Side-chain choices for an antibody Fv against a DUF190 domain-containing protein

The target is a DUF190 domain-containing protein: MRVSLLVFRLPSGTPNAEVGKFVKKLYGQATSSWGGKYTYRRPGLLDGVPHRKLLRGVVIVQRKDLAKVLAFLGEWKALVEVREIRPTVEDLQFLEKEPSAHGGGW

The starting Fv, numbered sequentially along each chain: VH: EVQLVQSGAEVKKPGSSVKVSCKASGYTFRNYPISWVRQAPGQGLEWMGVILIKYDSTNYAQKFQGRVTITADESTSTAYMELSSLRSEDTAVYYCARGGGPTGFDPLYWGQGTLVTVSS VL: NFMLTQPHSVSESPGKTVTISCTRSSGSITDATVQWYQQRPGSAPTTVIYENSKRFSGVPDRFSGSIDSSSNSASLTISGLKTEDEADYYCQSLDYDTLSLVFGGGTKLTVL

This is the structural model for those sequences.
């Protein structure tokens, strides 16, 4: 399995509102209803992609899924560095999990 | 000045393959993606696929998966699209188009188009 | 997987204003940027609007793009219509589920 590490951030000066939208659309968002009695999750891009989030702005994916994440990051004009890495056993466990179903996928 | 200059028109028989070239100039070739878009006579624009040259990463529309191959040669600043198992329905003008940044492939600059005619 | 729907044709007189709509069938129009292309007969497409509302180099300021999230649509507005504006117009957005560019069906603008 070929594995890619992405390190990314939004450009300096990106308005906080836009940063918030980016984070929600990439990582997903917990959504409450009934005054917080129920919590639902709006899926983000990465919910449809086998991945491991190491840190905010640091994500591991399979090489075959790299283009999807890069296209999203490009739409937001993110600054991106990519490296091919030797995955750990733990990394492979995350990458071999089937992605959660999300509202656009199934 | 950004320019994308494509190879000349081709006439092909059903079952054969075609390879269209797109020579880029006026910018750093590896820093921008190249998409391929086709247009059948009297029809709209249809996206076929993209190469993110900087990352050596490709993605193809499901309709063309298994028949299309997109490549790039950095030494000649030339992208290629090869479509195999040609049918009459593949008669179209084929365009290359450059995106706006290393990972953004929404077309900004367009090649002049290459007519591919598939007939017996 | 979504579609972008445009009117098949629109027409208007020289000097008037026309608006071409582009409606997204599922998901939000704000999920990705919208581009607009002009294609004159026998020619390649050229970029008119990118990133929703930015005019591409050399495009007159009488061309404008906008987004309306309430109707889930984008619009191309051409004011001060000239006969040279007669062309086909396409909207386009990215579908993240398939990583594909989705084009609208195209609108033939006639200037009468």
């Amino acid at each position: 399995m070929r594995v890619s590490l992405l390190v990314f951030r939004l450009p300096s000066g990106t308005p906080n509102a836009e940063v918030g939208k980016f984070v929600k659309k990439l990582y997903g968002q917990a959504t409450s209803s009934w005054g917080g009695k129920y919590t639902y999750r709006r899926p983000g891009l990465l919910d449809g992609v086998p991945h491991r989030k190491l840190l905010r702005g640091v994500v591991i994916v399979q090489r075959k899924d790299l283009a999807k994440v890069l296209a999203f990051l490009g739409e937001w004009k993110a600054l991106v560095e990519v490296r091919e890495i030797r995955p750990t056993v733990e990394d492979l466990q995350f990458l071999e999990k089937e992605p959660s179903a999300h509202g656009g996928g199934w | 000045e950004v320019q994308l200059v494509q190879s000349g028109a081709e006439v092909k028989k059903p079952g054969s393959s075609v390879k269209v070239s797109c020579k880029a100039s006026g910018y750093t070739f590896r820093n921008y993606p190249i998409s391929w878009v086709r247009q059948a006579p009297g029809q709209g624009l249809e996206w076929m696929g993209v190469i993110l040259i900087k990352y050596d990463s490709t993605n193809y529309a499901q309709k063309f998966q298994g028949r299309v191959t997109i490549t790039a040669d950095e030494s000649t600043s030339t992208a290629y699209m090869e479509l195999s198992s040609l049918r009459s329905e593949d008669t179209a003008v084929y365009y290359c188009a450059r995106g706006g940044g290393p990972t953004g492939f929404d077309p900004l600059y367009w090649g002049q188009g290459t007519l591919v005619t598939v007939s017996s | 997987n979504f579609m972008l729907t445009q009117p098949h044709s629109v027409s208007e007189s020289p000097g008037k204003t026309v608006t071409i709509s582009c409606t997204r069938s599922s998901g939000s129009i704000t999920d990705a940027t919208v581009q607009w292309y002009q294609q004159r007969p026998g020619s390649a497409p050229t970029t008119v609007i990118y990133e929703n509302s930015k005019r591409f180099s050399g495009v007159p300021d009488r061309f404008s793009g906008s987004i309306d999230s309430s109707s889930n649509s984008a619009s191309l507005t051409i004011s001060g219509l000239k006969t040279e504006d007669e062309a086909d117009y396409y909207c386009q957005s990215l579908d993240y589920d398939t990583l594909s560019l989705v084009f609208g069906g195209g609108t033939k603008l006639t200037v009468l």

All structures and binding effects described here are computed predictions, and none is an experimental measurement.

Candidate 1. The variant carrying heavy-chain Ser57Val/light-chain Tyr96Phe is expected to bind far more strongly than the starting design. Heavy-chain Ser57, in CDR-H2, only grazes target Arg63 and Ala67, whereas valine rests against Ala67. Light-chain Tyr96, in CDR-L3, lies against target Leu45, Phe72 and Glu75. Phenylalanine keeps these partners and adds target Ala71, which light-chain Leu99 gives up. Both mutations remove a hydroxyl beside nonpolar helical surface, which plausibly makes burial cheaper, but their contributions cannot be separated. This candidate becomes the incumbent, the best design so far and the base for further mutations.

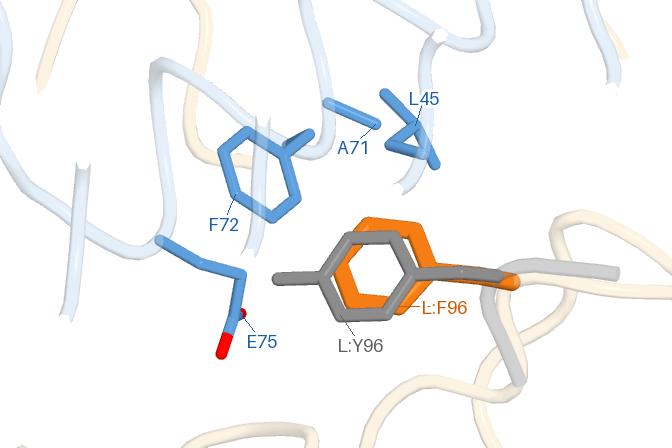
Light-chain Tyr96Phe beside target Leu45, Ala71, Phe72 and Glu75, with the old side chain gray, the new one orange and target residues blue. Only one of the repeated predictions is pictured each time, with dashes for its possible hydrogen bonds; the discussion ignores those that don't recur across predictions.

Candidate 2. For heavy-chain Gly104Leu, the call is that predicted binding is sharply down. Glycine in CDR-H3 makes only glancing contact with target Gly74. Leucine presses against that residue, but heavy-chain Phe105 loses target Ala71 and light-chain Phe96 loses target Leu45. The loop probably runs too close to the helix to accept a bulky side chain, or needs a backbone shape that glycine adopts more easily. The incumbent stays.

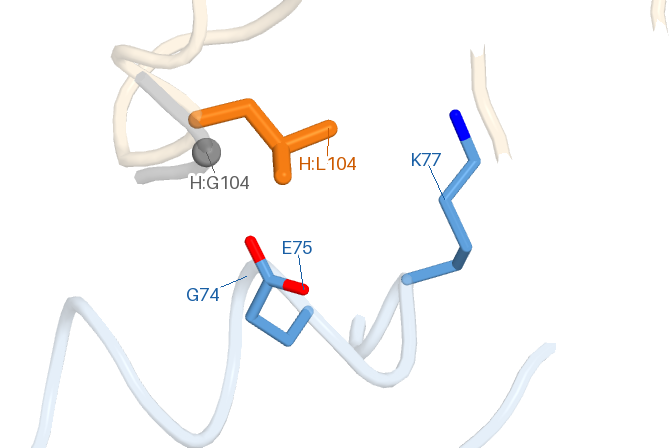
Heavy-chain Gly104Leu beside target Gly74, Glu75 and Lys77.

Candidate 3. In the light-chain Phe96Asn variant, the binder's modelled hold on the target is much weaker. Phenylalanine spreads across target Leu45, Ala71, Phe72 and Glu75, while asparagine cannot be placed reliably, so its contacts are unknown. A reasonable inference is that a short polar amide covers this largely nonpolar patch poorly. Phenylalanine is retained.

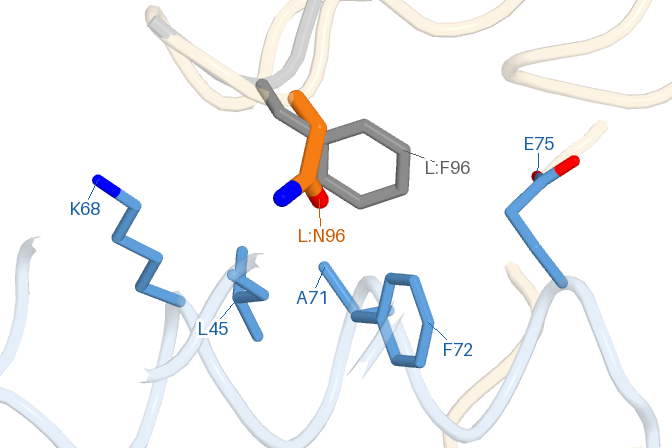
Light-chain Phe96Asn with target Leu45, Lys68, Ala71, Phe72 and Glu75.

Candidate 4. As modelled, light-chain Leu99Tyr is a large loss for binding. At this CDR-L3 position, leucine and tyrosine both lie against target Ala67 and Lys68, so the contacts alone do not explain the drop. The long, rigid phenol side chain may need more room than the helix leaves it. The mutation is not carried forward.

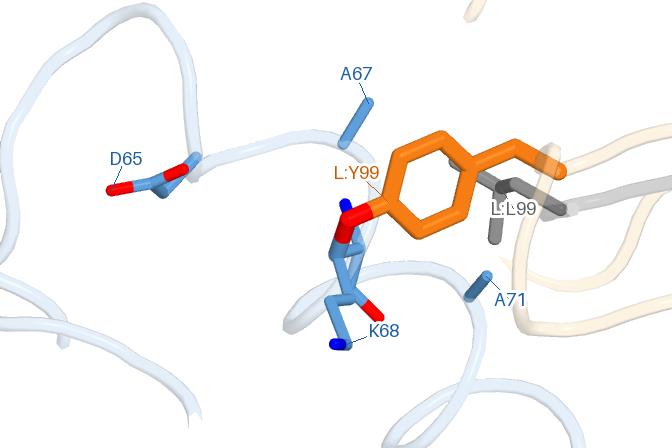
Light-chain Leu99Tyr near target Asp65, Ala67, Lys68 and Ala71.

Candidate 5. According to the prediction, heavy-chain Leu52Ile makes the binder better at holding the target. Leucine in CDR-H2 sits against target Leu70, and isoleucine only brushes it in this model, so added contact does not account for the gain. Moving the branch point closer to the backbone may suit the shape of the loop while keeping the position hydrophobic. The isoleucine joins the incumbent.

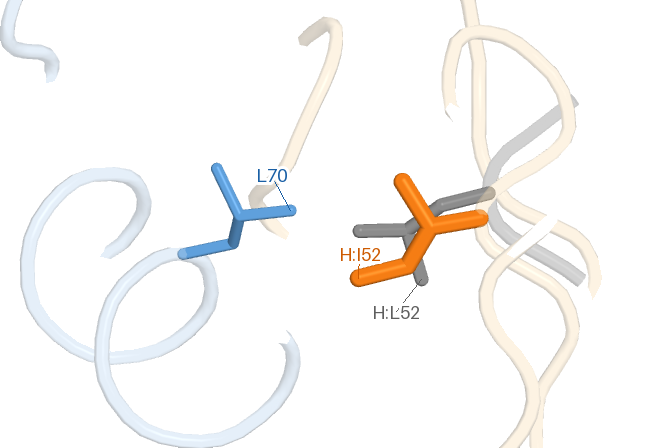
Heavy-chain Leu52Ile next to target Leu70.

Candidate 6. The heavy-chain Asp106Asn variant is expected to show stronger binding than the incumbent. Aspartate in CDR-H3 places a negative charge near target Glu75, which is also negative. Asparagine has nearly the same size and shape, but its neutral amide forms a hydrogen bond to that glutamate. Exchanging a repulsion for an attraction is the likely source of the gain, and the mutation is kept.

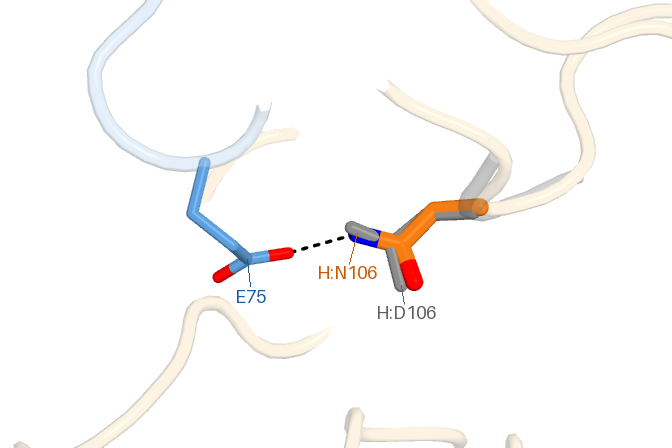
Heavy-chain Asp106Asn next to target Glu75.

Candidate 7. The call for light-chain Phe96Leu is that predicted binding is essentially flat. Leucine keeps the contacts with target Ala71 and Phe72 but lacks those that the ring makes with Leu45 and Glu75. Set beside the asparagine result, this suggests that the position needs enough bulk to cover the middle of the patch, though the side chain need not be aromatic. The incumbent keeps phenylalanine.

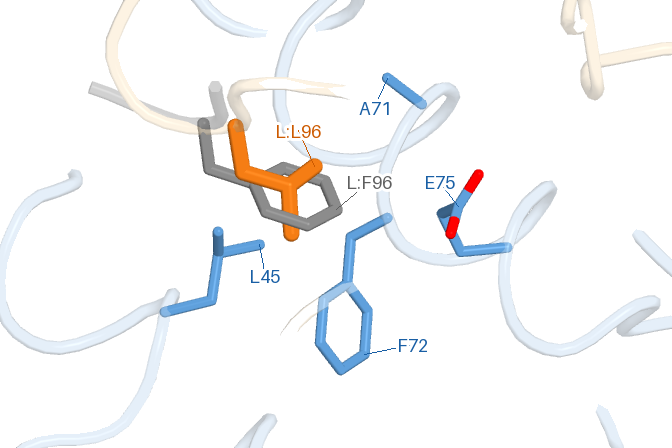
Light-chain Phe96Leu among target Leu45, Ala71, Phe72 and Glu75.

Candidate 8. With heavy-chain Tyr55Leu/Thr103Arg, the computed hold on the target is far weaker. Heavy-chain Tyr55, in CDR-H2, lies against target Leu70 and Val82 and hydrogen-bonds to the backbone of target Val80. Leucine trades these for contact with target Leu66, keeping the backbone hydrogen bond to target Arg63. In CDR-H3, arginine still touches target Leu70 but lacks threonine's hydrogen bonds to the backbone of target Leu70 and Gly74. Two hydroxyl anchors thus disappear together, and either mutation or both could be responsible. Neither is adopted.

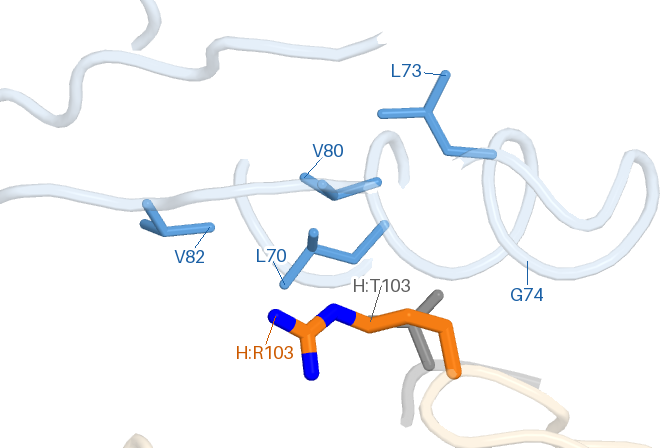
Heavy-chain Thr103Arg with target Leu70, Leu73, Gly74, Val80 and Val82.

Candidate 9. On the model's reading, light-chain Asp31Glu is a non-event for binding. Aspartate in CDR-L1 forms a salt bridge with target Lys25, whereas the longer glutamate finds no lasting partner on the target. The bridge therefore seems to contribute little, as often happens when water competes for both charges. The incumbent is unchanged.

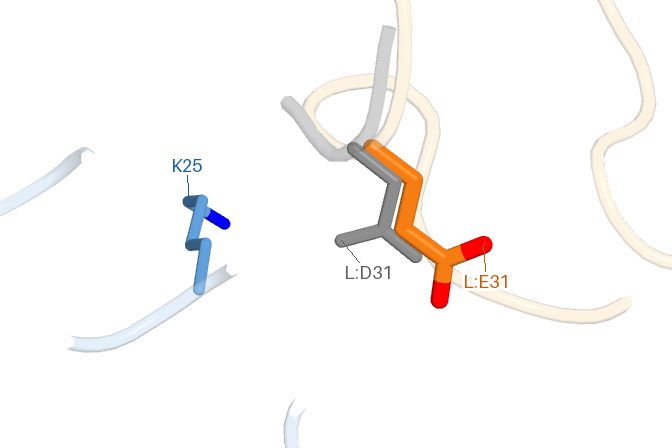
Light-chain Asp31Glu near target Lys25.

Candidate 10. By the prediction, heavy-chain Val57Leu leaves the binder no better or worse at holding the target. In the incumbent, valine touches target Leu66 and Ala67, and leucine extends this to Arg63. Meanwhile, heavy-chain Tyr55 loses its hydrogen bond to the backbone of target Val80. The extra packing and the lost bond may roughly cancel. Valine stays.

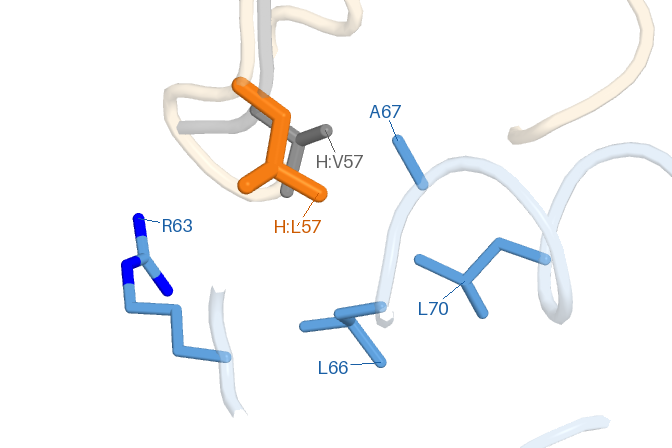
Heavy-chain Val57Leu beside target Arg63, Leu66, Ala67 and Leu70.

Candidate 11. The light-chain Leu99Ala variant is expected to bind more strongly than the incumbent. Alanine reaches target Ala67 and Lys68 just as leucine does, and new contacts appear between heavy-chain Asn59 and target Ala67 and between light-chain Leu94 and target Ala71. A smaller side chain probably lets its neighbours settle against the helix. This reading also fits the tyrosine result, since predicted binding falls as size increases from alanine to leucine to tyrosine. Alanine is carried forward.

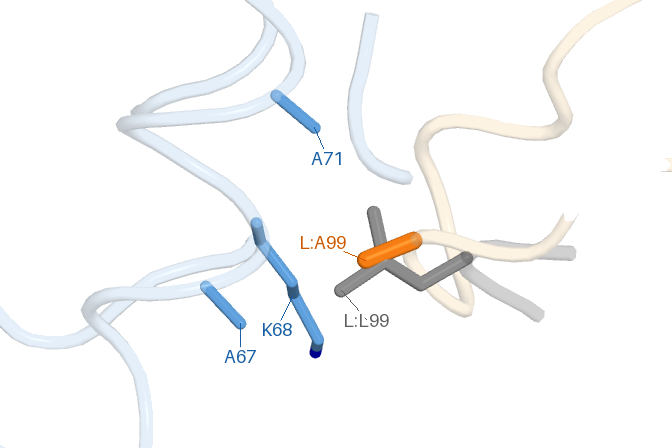
Light-chain Leu99Ala with target Ala67, Lys68 and Ala71.

Candidate 12. For heavy-chain Thr103Ser/Phe105Thr, computed binding comes out about flat. Serine preserves threonine's hydrogen bonds to the backbone of target Leu70 and Gly74, along with its packing against Leu70, which suggests that the hydroxyl matters more than the methyl group. Further along CDR-H3, phenylalanine touches target Ala71, while its replacement has no consistent target contact. That ring may be dispensable, or a new contact between heavy-chain Tyr55 and target Val80 may compensate. The incumbent stands.

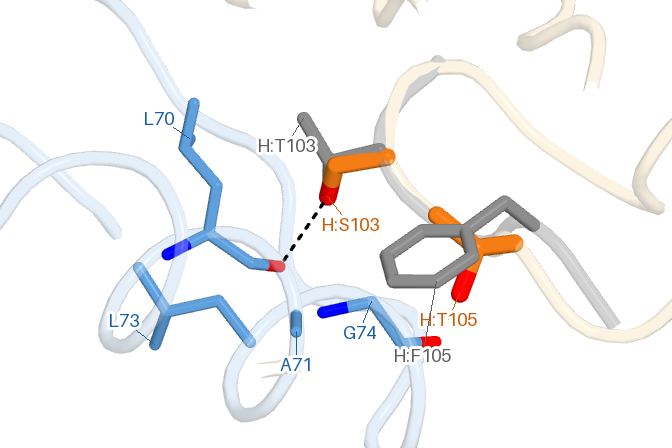
Heavy-chain Thr103Ser/Phe105Thr beside target Leu70, Ala71, Leu73 and Gly74.

Candidate 13. In the light-chain Glu51Arg/Ala99Asp variant, the predicted hold on the target is weaker. Glutamate in CDR-L2 forms a salt bridge with target Lys77, and arginine instead brings a positive charge up against that lysine. At light-chain position 99, aspartate gains a salt bridge with target Lys68 but loses alanine's contact with target Ala67. Heavy-chain Asn59 also leaves that target alanine, and light-chain Phe96 leaves target Ala71. Repulsion, disturbed packing or both apparently outweigh the new bridge. Both mutations are set aside.

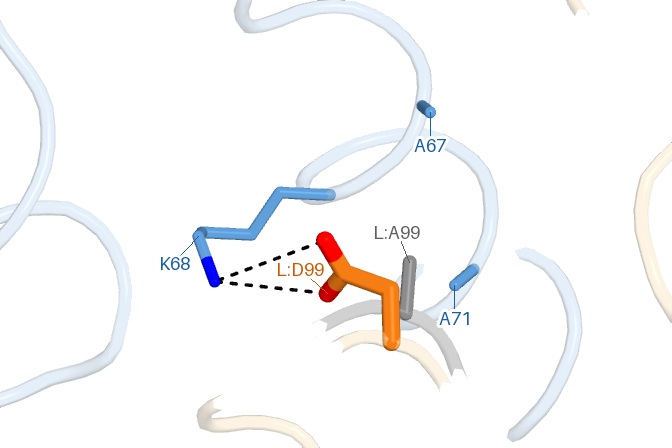
Light-chain Ala99Asp near target Ala67, Lys68 and Ala71.

Candidate 14. As modelled, heavy-chain Asp56Asn/light-chain Asp31Ser makes little difference to binding. In CDR-H2, asparagine keeps aspartate's backbone hydrogen bond to target Arg63. Serine exchanges the salt bridge with target Lys25 for contact with target Trp106 and a hydrogen bond to its backbone, and heavy-chain Tyr55 slips off target Leu70. These effects could offset one another, but the outcome again fits a minor role for the Lys25 bridge. The incumbent keeps both aspartates.

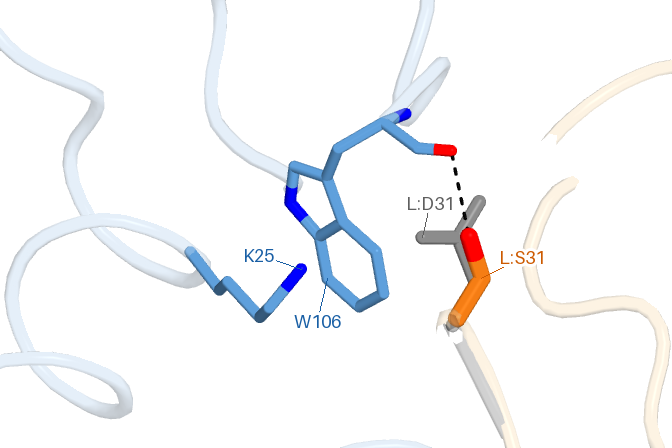
Light-chain Asp31Ser with target Lys25 and Trp106.

Candidate 15. According to the prediction, light-chain Phe96His makes the binder neither better nor worse at holding the target. Phenylalanine in the incumbent contacts target Ala71, Phe72 and Glu75, and histidine retains the last two. Some polarity is apparently tolerated here, perhaps because the imidazole ring, like leucine, offers Phe72 more packing surface than asparagine can. Phenylalanine remains.

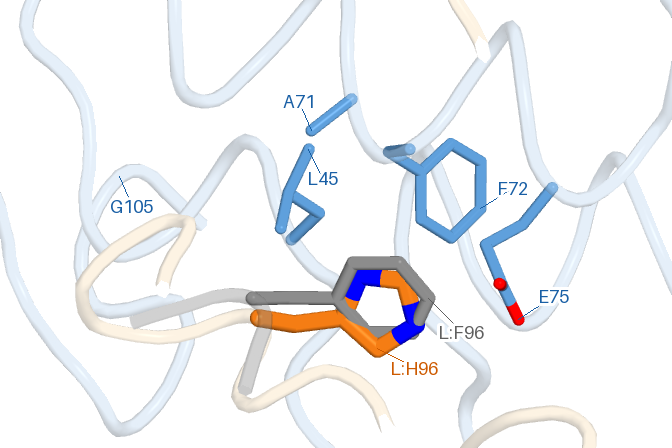
Light-chain Phe96His among target Leu45, Ala71, Phe72, Glu75 and Gly105.

Candidate 16. The heavy-chain Asp56Trp variant is expected to show binding on par with the incumbent. Both residues hydrogen-bond to target Arg63 through their backbone, and the large indole adds no contact. Since aspartate, asparagine and tryptophan are all accepted, the side chain probably points away from the target. The mutation is not adopted.

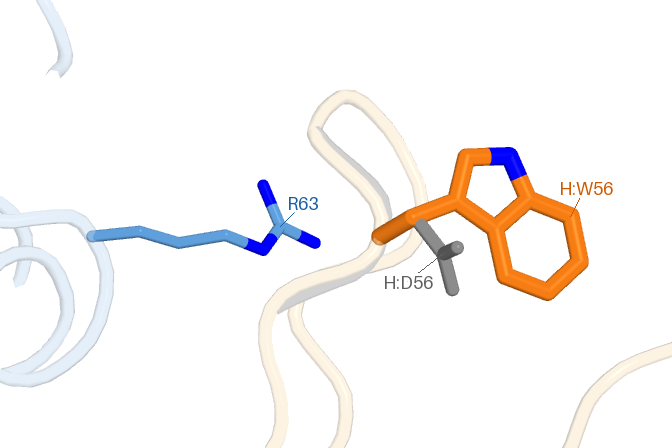
Heavy-chain Asp56Trp next to target Arg63.

The best design overall is candidate 11, which carries heavy-chain Leu52Ile/Ser57Val/Asp106Asn and light-chain Tyr96Phe/Leu99Ala. It is predicted to bind far better than the starting design, and its interface is modelled with confidence.

Its sequence is: VH: EVQLVQSGAEVKKPGSSVKVSCKASGYTFRNYPISWVRQAPGQGLEWMGVIIIKYDVTNYAQKFQGRVTITADESTSTAYMELSSLRSEDTAVYYCARGGGPTGFNPLYWGQGTLVTVSS VL: NFMLTQPHSVSESPGKTVTISCTRSSGSITDATVQWYQQRPGSAPTTVIYENSKRFSGVPDRFSGSIDSSSNSASLTISGLKTEDEADYYCQSLDFDTASLVFGGGTKLTVL

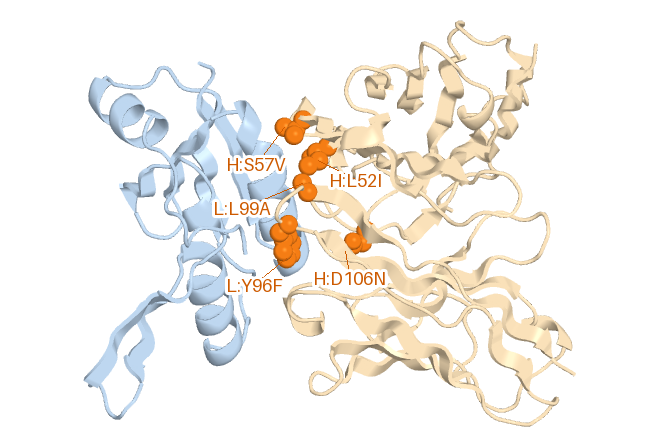
The whole final complex, with the target pale blue, the binder pale orange and the side chains that differ from the start as orange spheres.

The predictions favor a binder that fits closely along the target helix from Arg63 to Glu75. On the heavy chain, Tyr55 and Thr103 appear to anchor this fit through hydrogen bonds to the target backbone. Serine is accepted at 103, but replacing both hydroxyl-bearing residues together is costly. The preferred heavy-chain neighbours are isoleucine at 52, valine or leucine at 57, glycine at 104 and neutral asparagine at 106, facing target Glu75.

On the light chain, the predictions favor phenylalanine, leucine or histidine at 96 to cover target Phe72, and a small alanine at 99 against target Ala67 and Lys68. Light-chain Glu51 is probably worth keeping opposite target Lys77, although its effect is never isolated. Heavy-chain 56 and light-chain 31 look permissive. The choices to avoid are bulk at heavy-chain 104 or light-chain 99, a short polar amide at light-chain 96, and like charges facing target Glu75 or, less certainly, Lys77.